Side-chain swaps in a minibinder against a Bacteroidota ferredoxin

The target is a ferredoxin from Bacteroidota, with the sequence: MGQITIENLNNKEISNTDNSKSVLDIIHESGIDWMHACGKKGRCTTCKIIVVEGADQLSPIEETEQLLFDAGKLQSGERVACQAKLLGDVKVRVADKNKFPHMTYTA

The starting design is a 71-residue minibinder: HRYLLILVVVNPKDPGNPRMSYVILNSKKEVIREVKRIFRKYRYYHFTIEIYDENLIKLKVIEYPYYDIHQ

Here is the predicted structure of the unmutated complex.
């Protein structure tokens, strides 16, 4: 049970009651477009989120995601949304490289 | 009528460097042709194609890989 706030989408709030869903699934099911390209398997950074607040409210980093950190493909404060589960309230941002051309971002 | 096709592609050998591109297409026939071209060009990549109508309503999401059910 938790809430995702997307800071640079005008602080859009998404509530979720199913802690088995990834952050990416929660975002997509709410009707918000979010970039992804690797079948949601955690093998790339296309669905990256920047965690502004509540990093301890996301599920622990597991082996697949840790490989991306070890390779320098993810930086501190970043997570792969398809691998992170929502355990509580978090605030995230869309990274500049992951912005879609048809969407309007507030920062 | 016009369509927006967005392609997000990543080389599985370089997973930290995704690319995004898009094109405006003027018919359903052109959309089908472009999708086929993408599948031929990026057959060894991972990609997502999202197709929108002129009012930016999402019509279709095509996700690839299909390459392996035993990984």
């Amino acid at each position: 049970m938790g809430q995702i706030t997307i800071e640079n989408l005008n602080n859009k709030e998404i509530s979720n009651t199913d802690n088995s869903k990834s952050v990416l699934d929660i975002i997509h099911e709410s009707g918000i477009d979010w970039m992804h390209a690797c079948g949601k398997k955690g093998r790339c950074t296309t669905c990256k989120i920047i965690v502004v607040e509540g990093a301890d409210q996301l599920s622990p980093i597991e082996e697949t995601e840790q490989l991306l950190f070890d390779a320098g493909k993810l930086q501190s404060g970043e997570r792969v949304a398809c691998q992170a589960k929502l355990l509580g309230d978090v605030k995230v941002r869309v990274a500049d490289k992951n912005k879609f051309p048809h969407m309007t971002y507030t920062a | 009528h016009r369509y927006l096709l967005i392609l997000v592609v990543v080389n599985p050998k370089d997973p930290g460097n995704p690319r995004m591109s898009y094109v405006i297409l003027n018919s359903k026939k052109e959309v089908i042709r472009e999708v086929k071209r993408i599948f031929r060009k990026y057959r060894y990549y991972h990609f997502t194609i999202e197709i929108y109508d002129e009012n930016l309503i999402k019509l279709k999401v095509i996700e690839y890989p299909y390459y392996d059910i035993h990984q």

Nothing here comes from a binding experiment; every structure and every outcome is a computed prediction.

Round 1 swaps P to I at binder position 15, and the prediction is essentially unchanged. The loop proline rests against target C44 and L68 and makes a backbone hydrogen bond with target T45. Isoleucine keeps L68 and trades the others for target R43, while binder D14 loses its salt bridge to target K73. New contacts around target C38 may compensate. The starting design is kept.

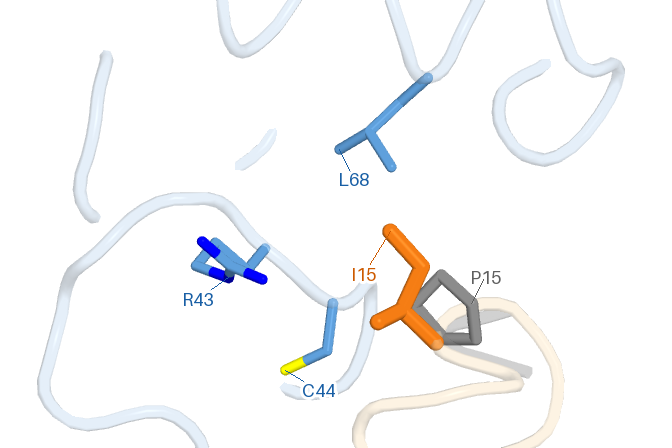
P to I at position 15, with the old side chain in gray, the new one in orange, and target R43, C44 and L68 in blue. Here and below, any dashes link polar atoms that lie close in one sampled model; the discussion ignores those that don't recur across predictions.

Round 2 combines D to I at position 14, L to F at position 56 and P to V at position 65, and is predicted to be tolerated, without gain. Isoleucine gives up the salt bridge to target K73, phenylalanine takes over leucine's contact with target H102, and valine meets target C38 more fully than proline does. These changes may offset one another, and none is kept.

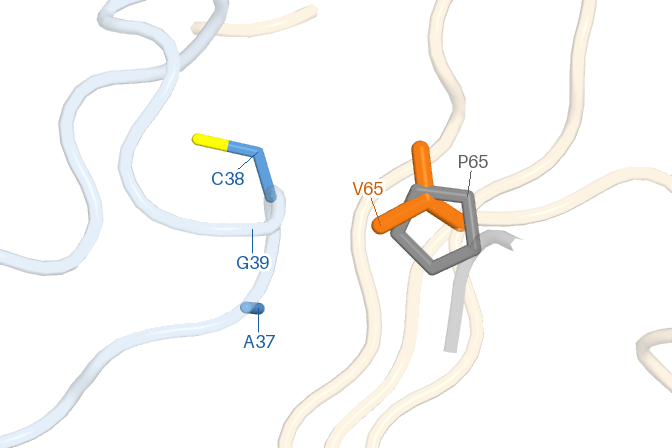
P to V at position 65, beside target A37, C38 and G39.

Round 3 swaps L to I at position 4, E to G at position 50 and P to V at position 65, and comes out level in the prediction. Glycine removes a negative charge from beside target D33, which should ease repulsion, but offers no contact of its own. Valine again reaches target C38, while position 4 loses target H102. The starting design stands.

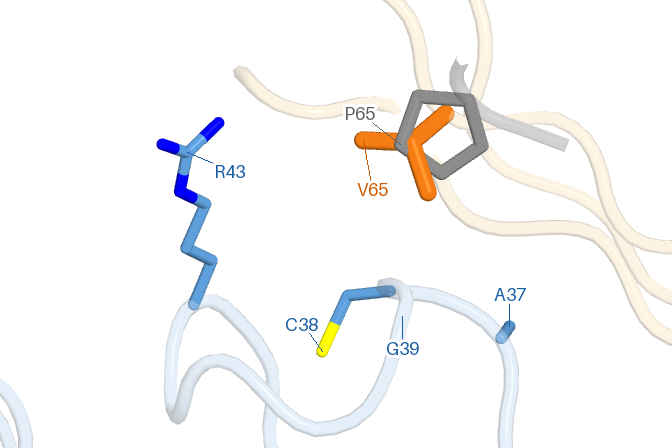
P to V at position 65, with target A37, C38, G39 and R43.

Round 4 swaps R to K at position 19, L to F at position 56 and K to A at position 60, with no appreciable predicted change. Strand positions 19 and 60 have no lasting hold on the target before or after, and either side chain at position 56 lies against target H102. The swaps are set aside.

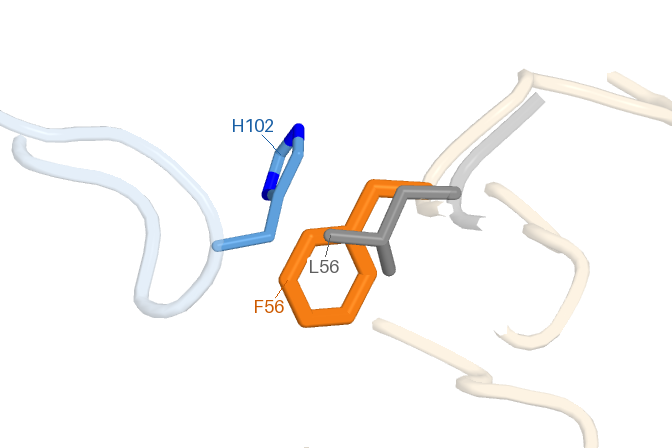
L to F at position 56, next to target H102.

Round 5 swaps E to W at position 50, and the design is predicted to bind far more tightly. The glutamate, on the binder's third strand, sits near the like charge of target D33, whereas tryptophan lies against target M35, H36 and F100. Since removing the charge brings no net gain in round 3, albeit alongside other swaps, the benefit probably owes much to the large ring meeting these sulfur-bearing and aromatic side chains. This becomes the best design so far.

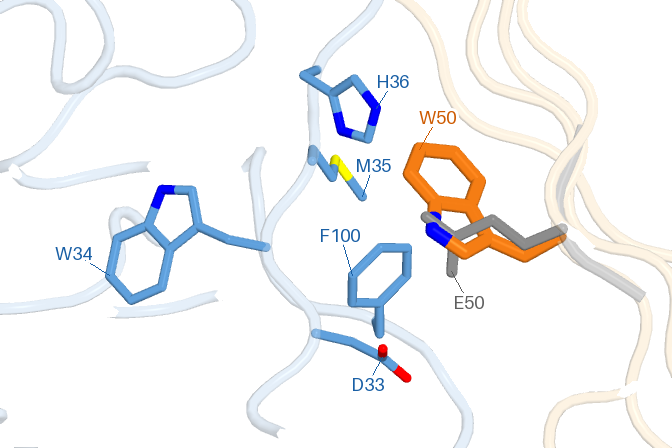
E to W at position 50, among target D33, W34, M35, H36 and F100.

Round 6 swaps P to V at position 18, Y to R at position 22 and Y to Q at position 67, and comes out behind in the prediction. Positions 18 and 22 keep their respective contacts with target T46 and P101. Glutamine, however, loses tyrosine's contact with target R43, and neighboring binder D68 loses its salt bridges to target K41 and R43. A looser hold on this basic patch may explain the result, and the swaps are discarded.

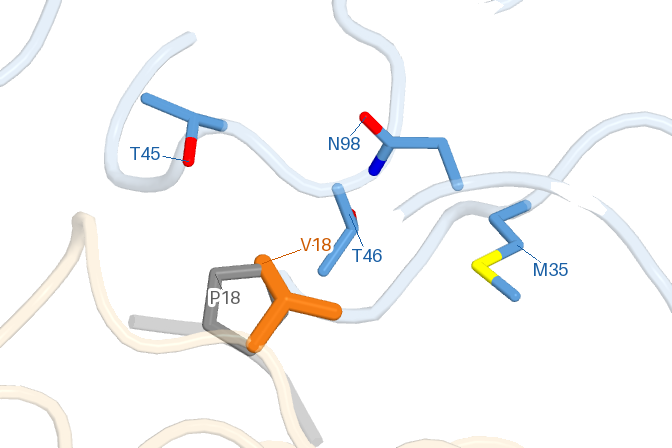
P to V at position 18, with target M35, T45, T46 and N98.

Round 7 swaps D to E at position 14, F to Y at position 47 and L to N at position 56, a set predicted to be neutral. The salt bridge to target K73 disappears and position 56 draws back from target H102, suggesting that neither contact is essential. Either ring at position 47 only grazes target A37. Nothing is carried forward.

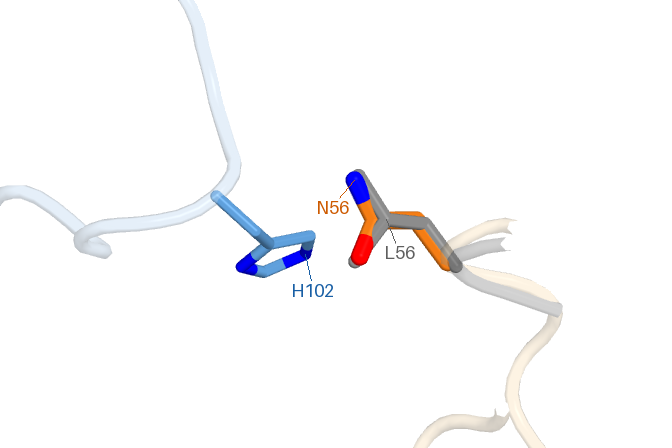
L to N at position 56, near target H102.

Round 8 swaps N to H at position 17, F to R at position 47 and L to M at position 56, giving a predicted loss. Positions 17 and 47 only skim the target before and after, and methionine makes less contact with target H102 than leucine does. Binder D68 again loses its salt bridges, but the contacts at the swapped positions explain little. The round 5 design is retained.

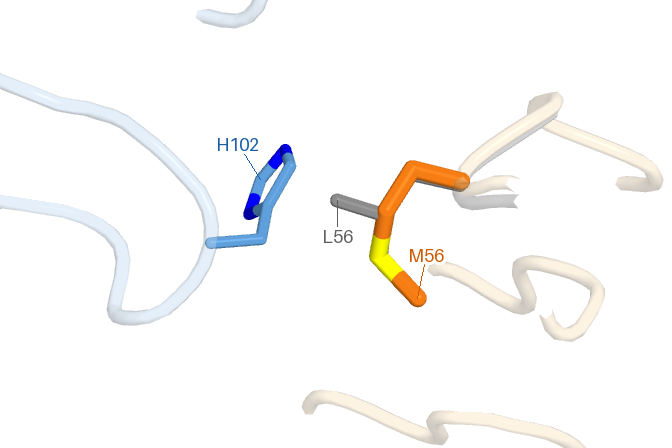
L to M at position 56, near target H102.

Round 9 swaps L to H at position 4, V to N at position 8, P to S at position 18 and H to Y at position 46. The design is predicted to bind far more weakly and is dropped. Position 4 lets go of target H102 and the binder's D68 salt bridges vanish, although tyrosine adds a contact with target R43. Asparagine puts a polar amide against target M35, plausibly a poorer partner than valine, but no swap can be blamed individually.

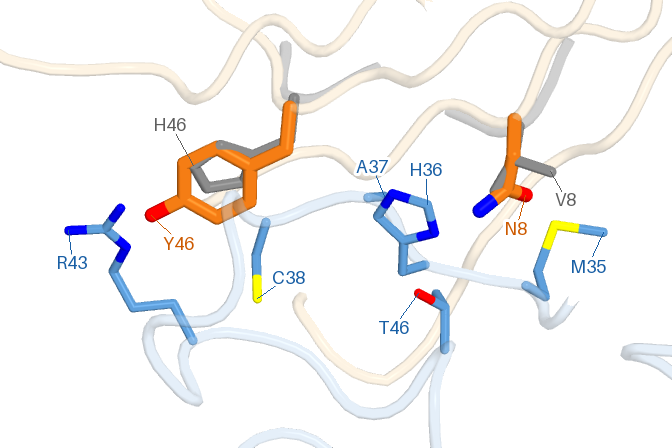
H to Y at position 46 and V to N at position 8, with target M35, A37, C38 and R43.

Round 10 swaps L to M at position 4, P to L at position 18, M to I at position 20 and L to N at position 56, and falls far behind in the prediction. Positions 4 and 18 keep their partners, but isoleucine touches only target M35 where methionine also spans to P101, and asparagine scarcely reaches target H102. Binder P15 loses its hydrogen bond to target T45, and binder H46 leaves target A37 and C38. Such scattered losses suggest a poorer overall fit, and the set is rejected.

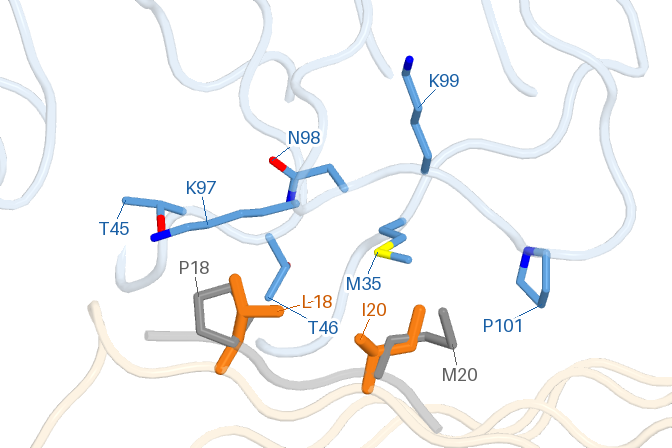
P to L at position 18 and M to I at position 20, with target M35, T45, T46 and P101.

Round 11 swaps T to L at position 48, which is predicted to be severely damaging. This third-strand threonine both touches target H36 and forms a hydrogen bond to its backbone. Leucine still touches H36 but has no hydroxyl, so it probably leaves a backbone group without a partner. Its bulk may also explain why binder H46 and P65 lose contacts along target A37 to G39. Threonine stays.

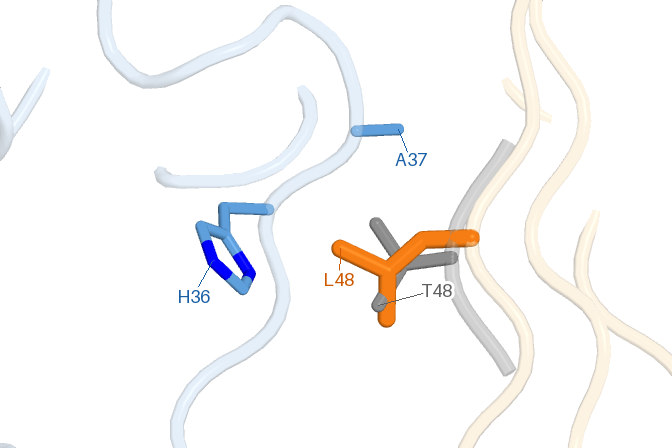
T to L at position 48, beside target H36 and A37.

Round 12 swaps P to F at position 18, R to K at position 19 and H to D at position 46, and comes out ahead in the prediction. Where proline touches only target T46, phenylalanine also reaches from the second strand to target M35, T45, K97 and N98. Aspartate keeps target C38, gives up A37 and forms a salt bridge with target R43, while position 19 remains out of contact. Broader packing and charge pairing could both contribute, and all three swaps pass into the best design so far.

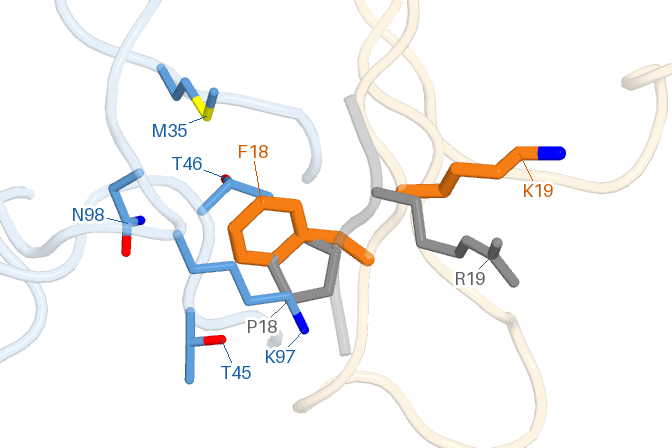
P to F at position 18 and R to K at position 19, with target M35, T45, T46, K97 and N98.

Round 13 swaps L to F at position 56 alone, and predicted binding stays about the same. The ring meets target H102 as leucine does, while binder I6 loses touch with that histidine. The swap is not retained in this round.

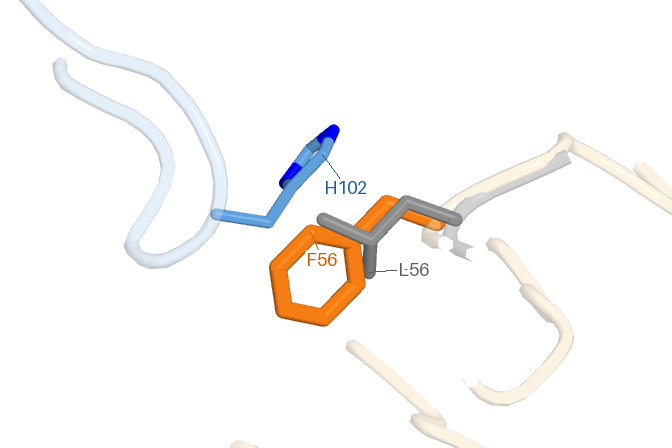
L to F at position 56, alongside target H102.

Round 14 swaps R to K at position 33, R to K at position 43 and I to L at position 69, all on the binder, and is predicted to make little difference. The changes are conservative, and none of these side chains engages the target in either form. The round 12 design stands.

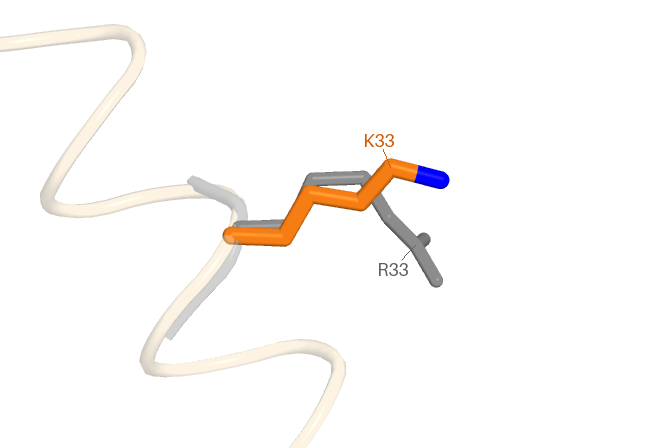
R to K at position 33, with no target residue near enough to be drawn.

Round 15 swaps D to E at position 14, D to F at position 46, T to W at position 48 and L to A at position 56, for a large predicted loss. Positions 14 and 46 lose their salt bridges to target K73 and R43, and alanine hardly reaches target H102. Tryptophan covers target H36 and A37, but the hydrogen bonds to H36 from binder T48 and E63 are gone. Round 11 makes the loss of threonine a likely contributor. The set is discarded.

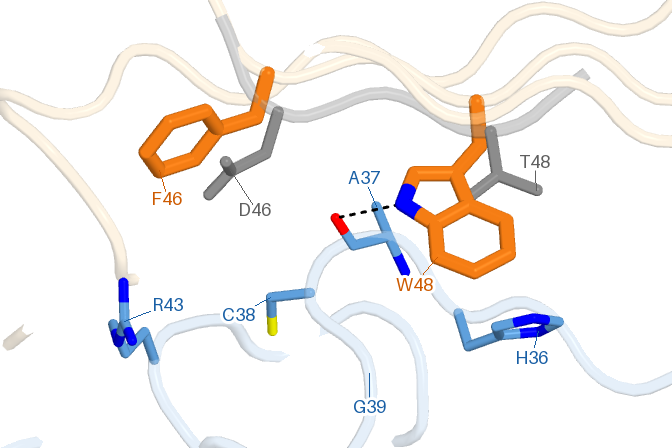
T to W at position 48 and D to F at position 46, with target H36, A37, C38, G39 and R43.

Round 16 swaps F to E at position 18, W to F at position 50 and P to Q at position 65, and the design is predicted to bind more weakly. Glutamate makes hydrogen bonds to target T45 and N98 and a salt bridge to K97, and glutamine bonds to the backbone of target A37. Yet positions 18 and 50 both lose target M35. The new polar bonds may not repay the lost packing and the cost of shedding water. None of the swaps is kept.

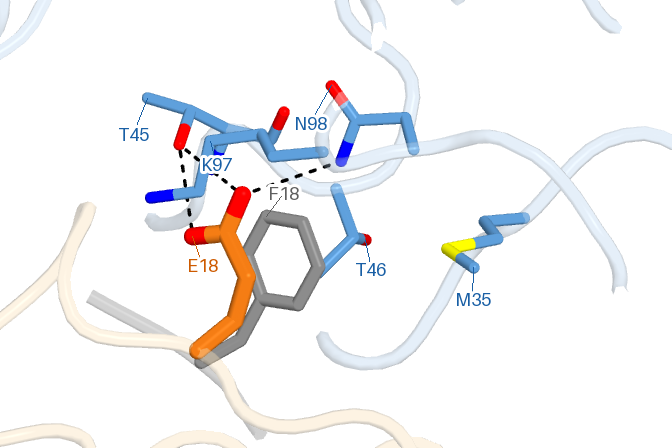
F to E at position 18, among target M35, T45, T46, K97 and N98.

Round 17 swaps H to G at position 1, I to T at position 6, N to S at position 11 and L to F at position 56, yielding a predicted gain. Threonine keeps only target F100 of isoleucine's F100, P101 and H102, positions 1 and 11 remain off the interface, and binder F18 loses target M35 and N98. The swap at position 56 preserves contact with target H102 but is neutral alone in round 13. The contacts do not explain this gain, and all four swaps are carried forward.

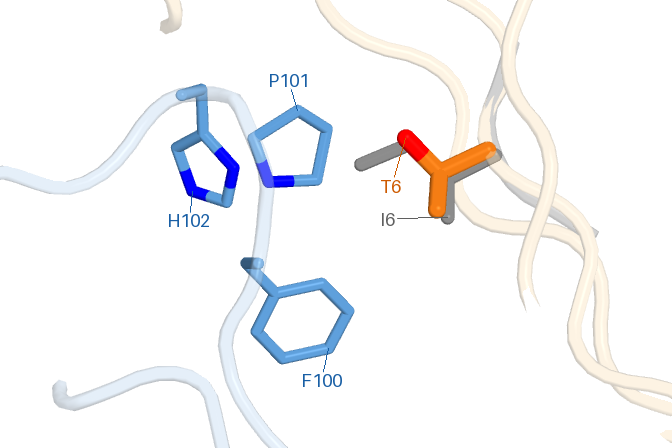
I to T at position 6, beside target F100, P101 and H102.

The best design overall carries the swaps of rounds 5, 12 and 17. Its interface is modelled with confidence, and it comes out far ahead of the starting design in the prediction. Its sequence is: GRYLLTLVVVSPKDPGNFKMSYVILNSKKEVIREVKRIFRKYRYYDFTIWIYDENFIKLKVIEYPYYDIHQ

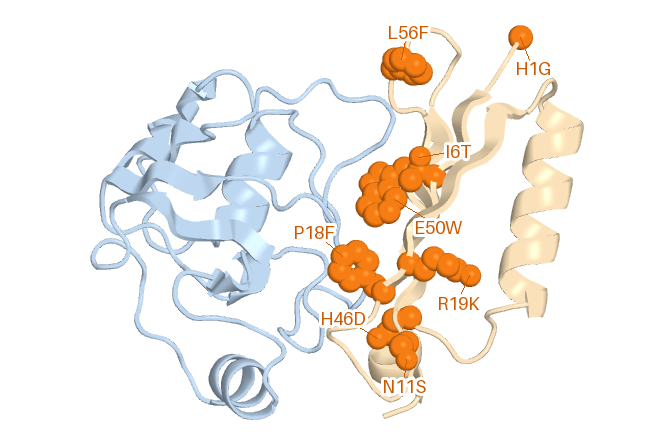
The whole final complex, with the target in pale blue, the binder in pale orange and the side chains that differ from the start as orange spheres.

Against this target, the predictions most clearly favor two features of the binder's third strand, each tested by a single swap. Position 50 does best with a large aromatic side chain, tryptophan, against target M35, H36 and F100, and position 48 with a small hydroxyl-bearing one, threonine, bonded to the backbone of target H36. Evidence from combined swaps also favors phenylalanine at position 18 against target T45, T46 and K97, acidic residues at positions 46 and 68 and tyrosine at position 67 facing target R43, and nonpolar valine and methionine at positions 8 and 20 over target M35. Positions 14 and 56 accept several side chains, and position 6 accommodates threonine.

The predictions disfavor bulky nonpolar residues at position 48 and, less certainly, an acid beside target D33, a loosened hold on target R43, or the exchange of large aromatic contacts for added polar bonds. Conservative swaps away from the interface, taken on their own, are predicted to offer little.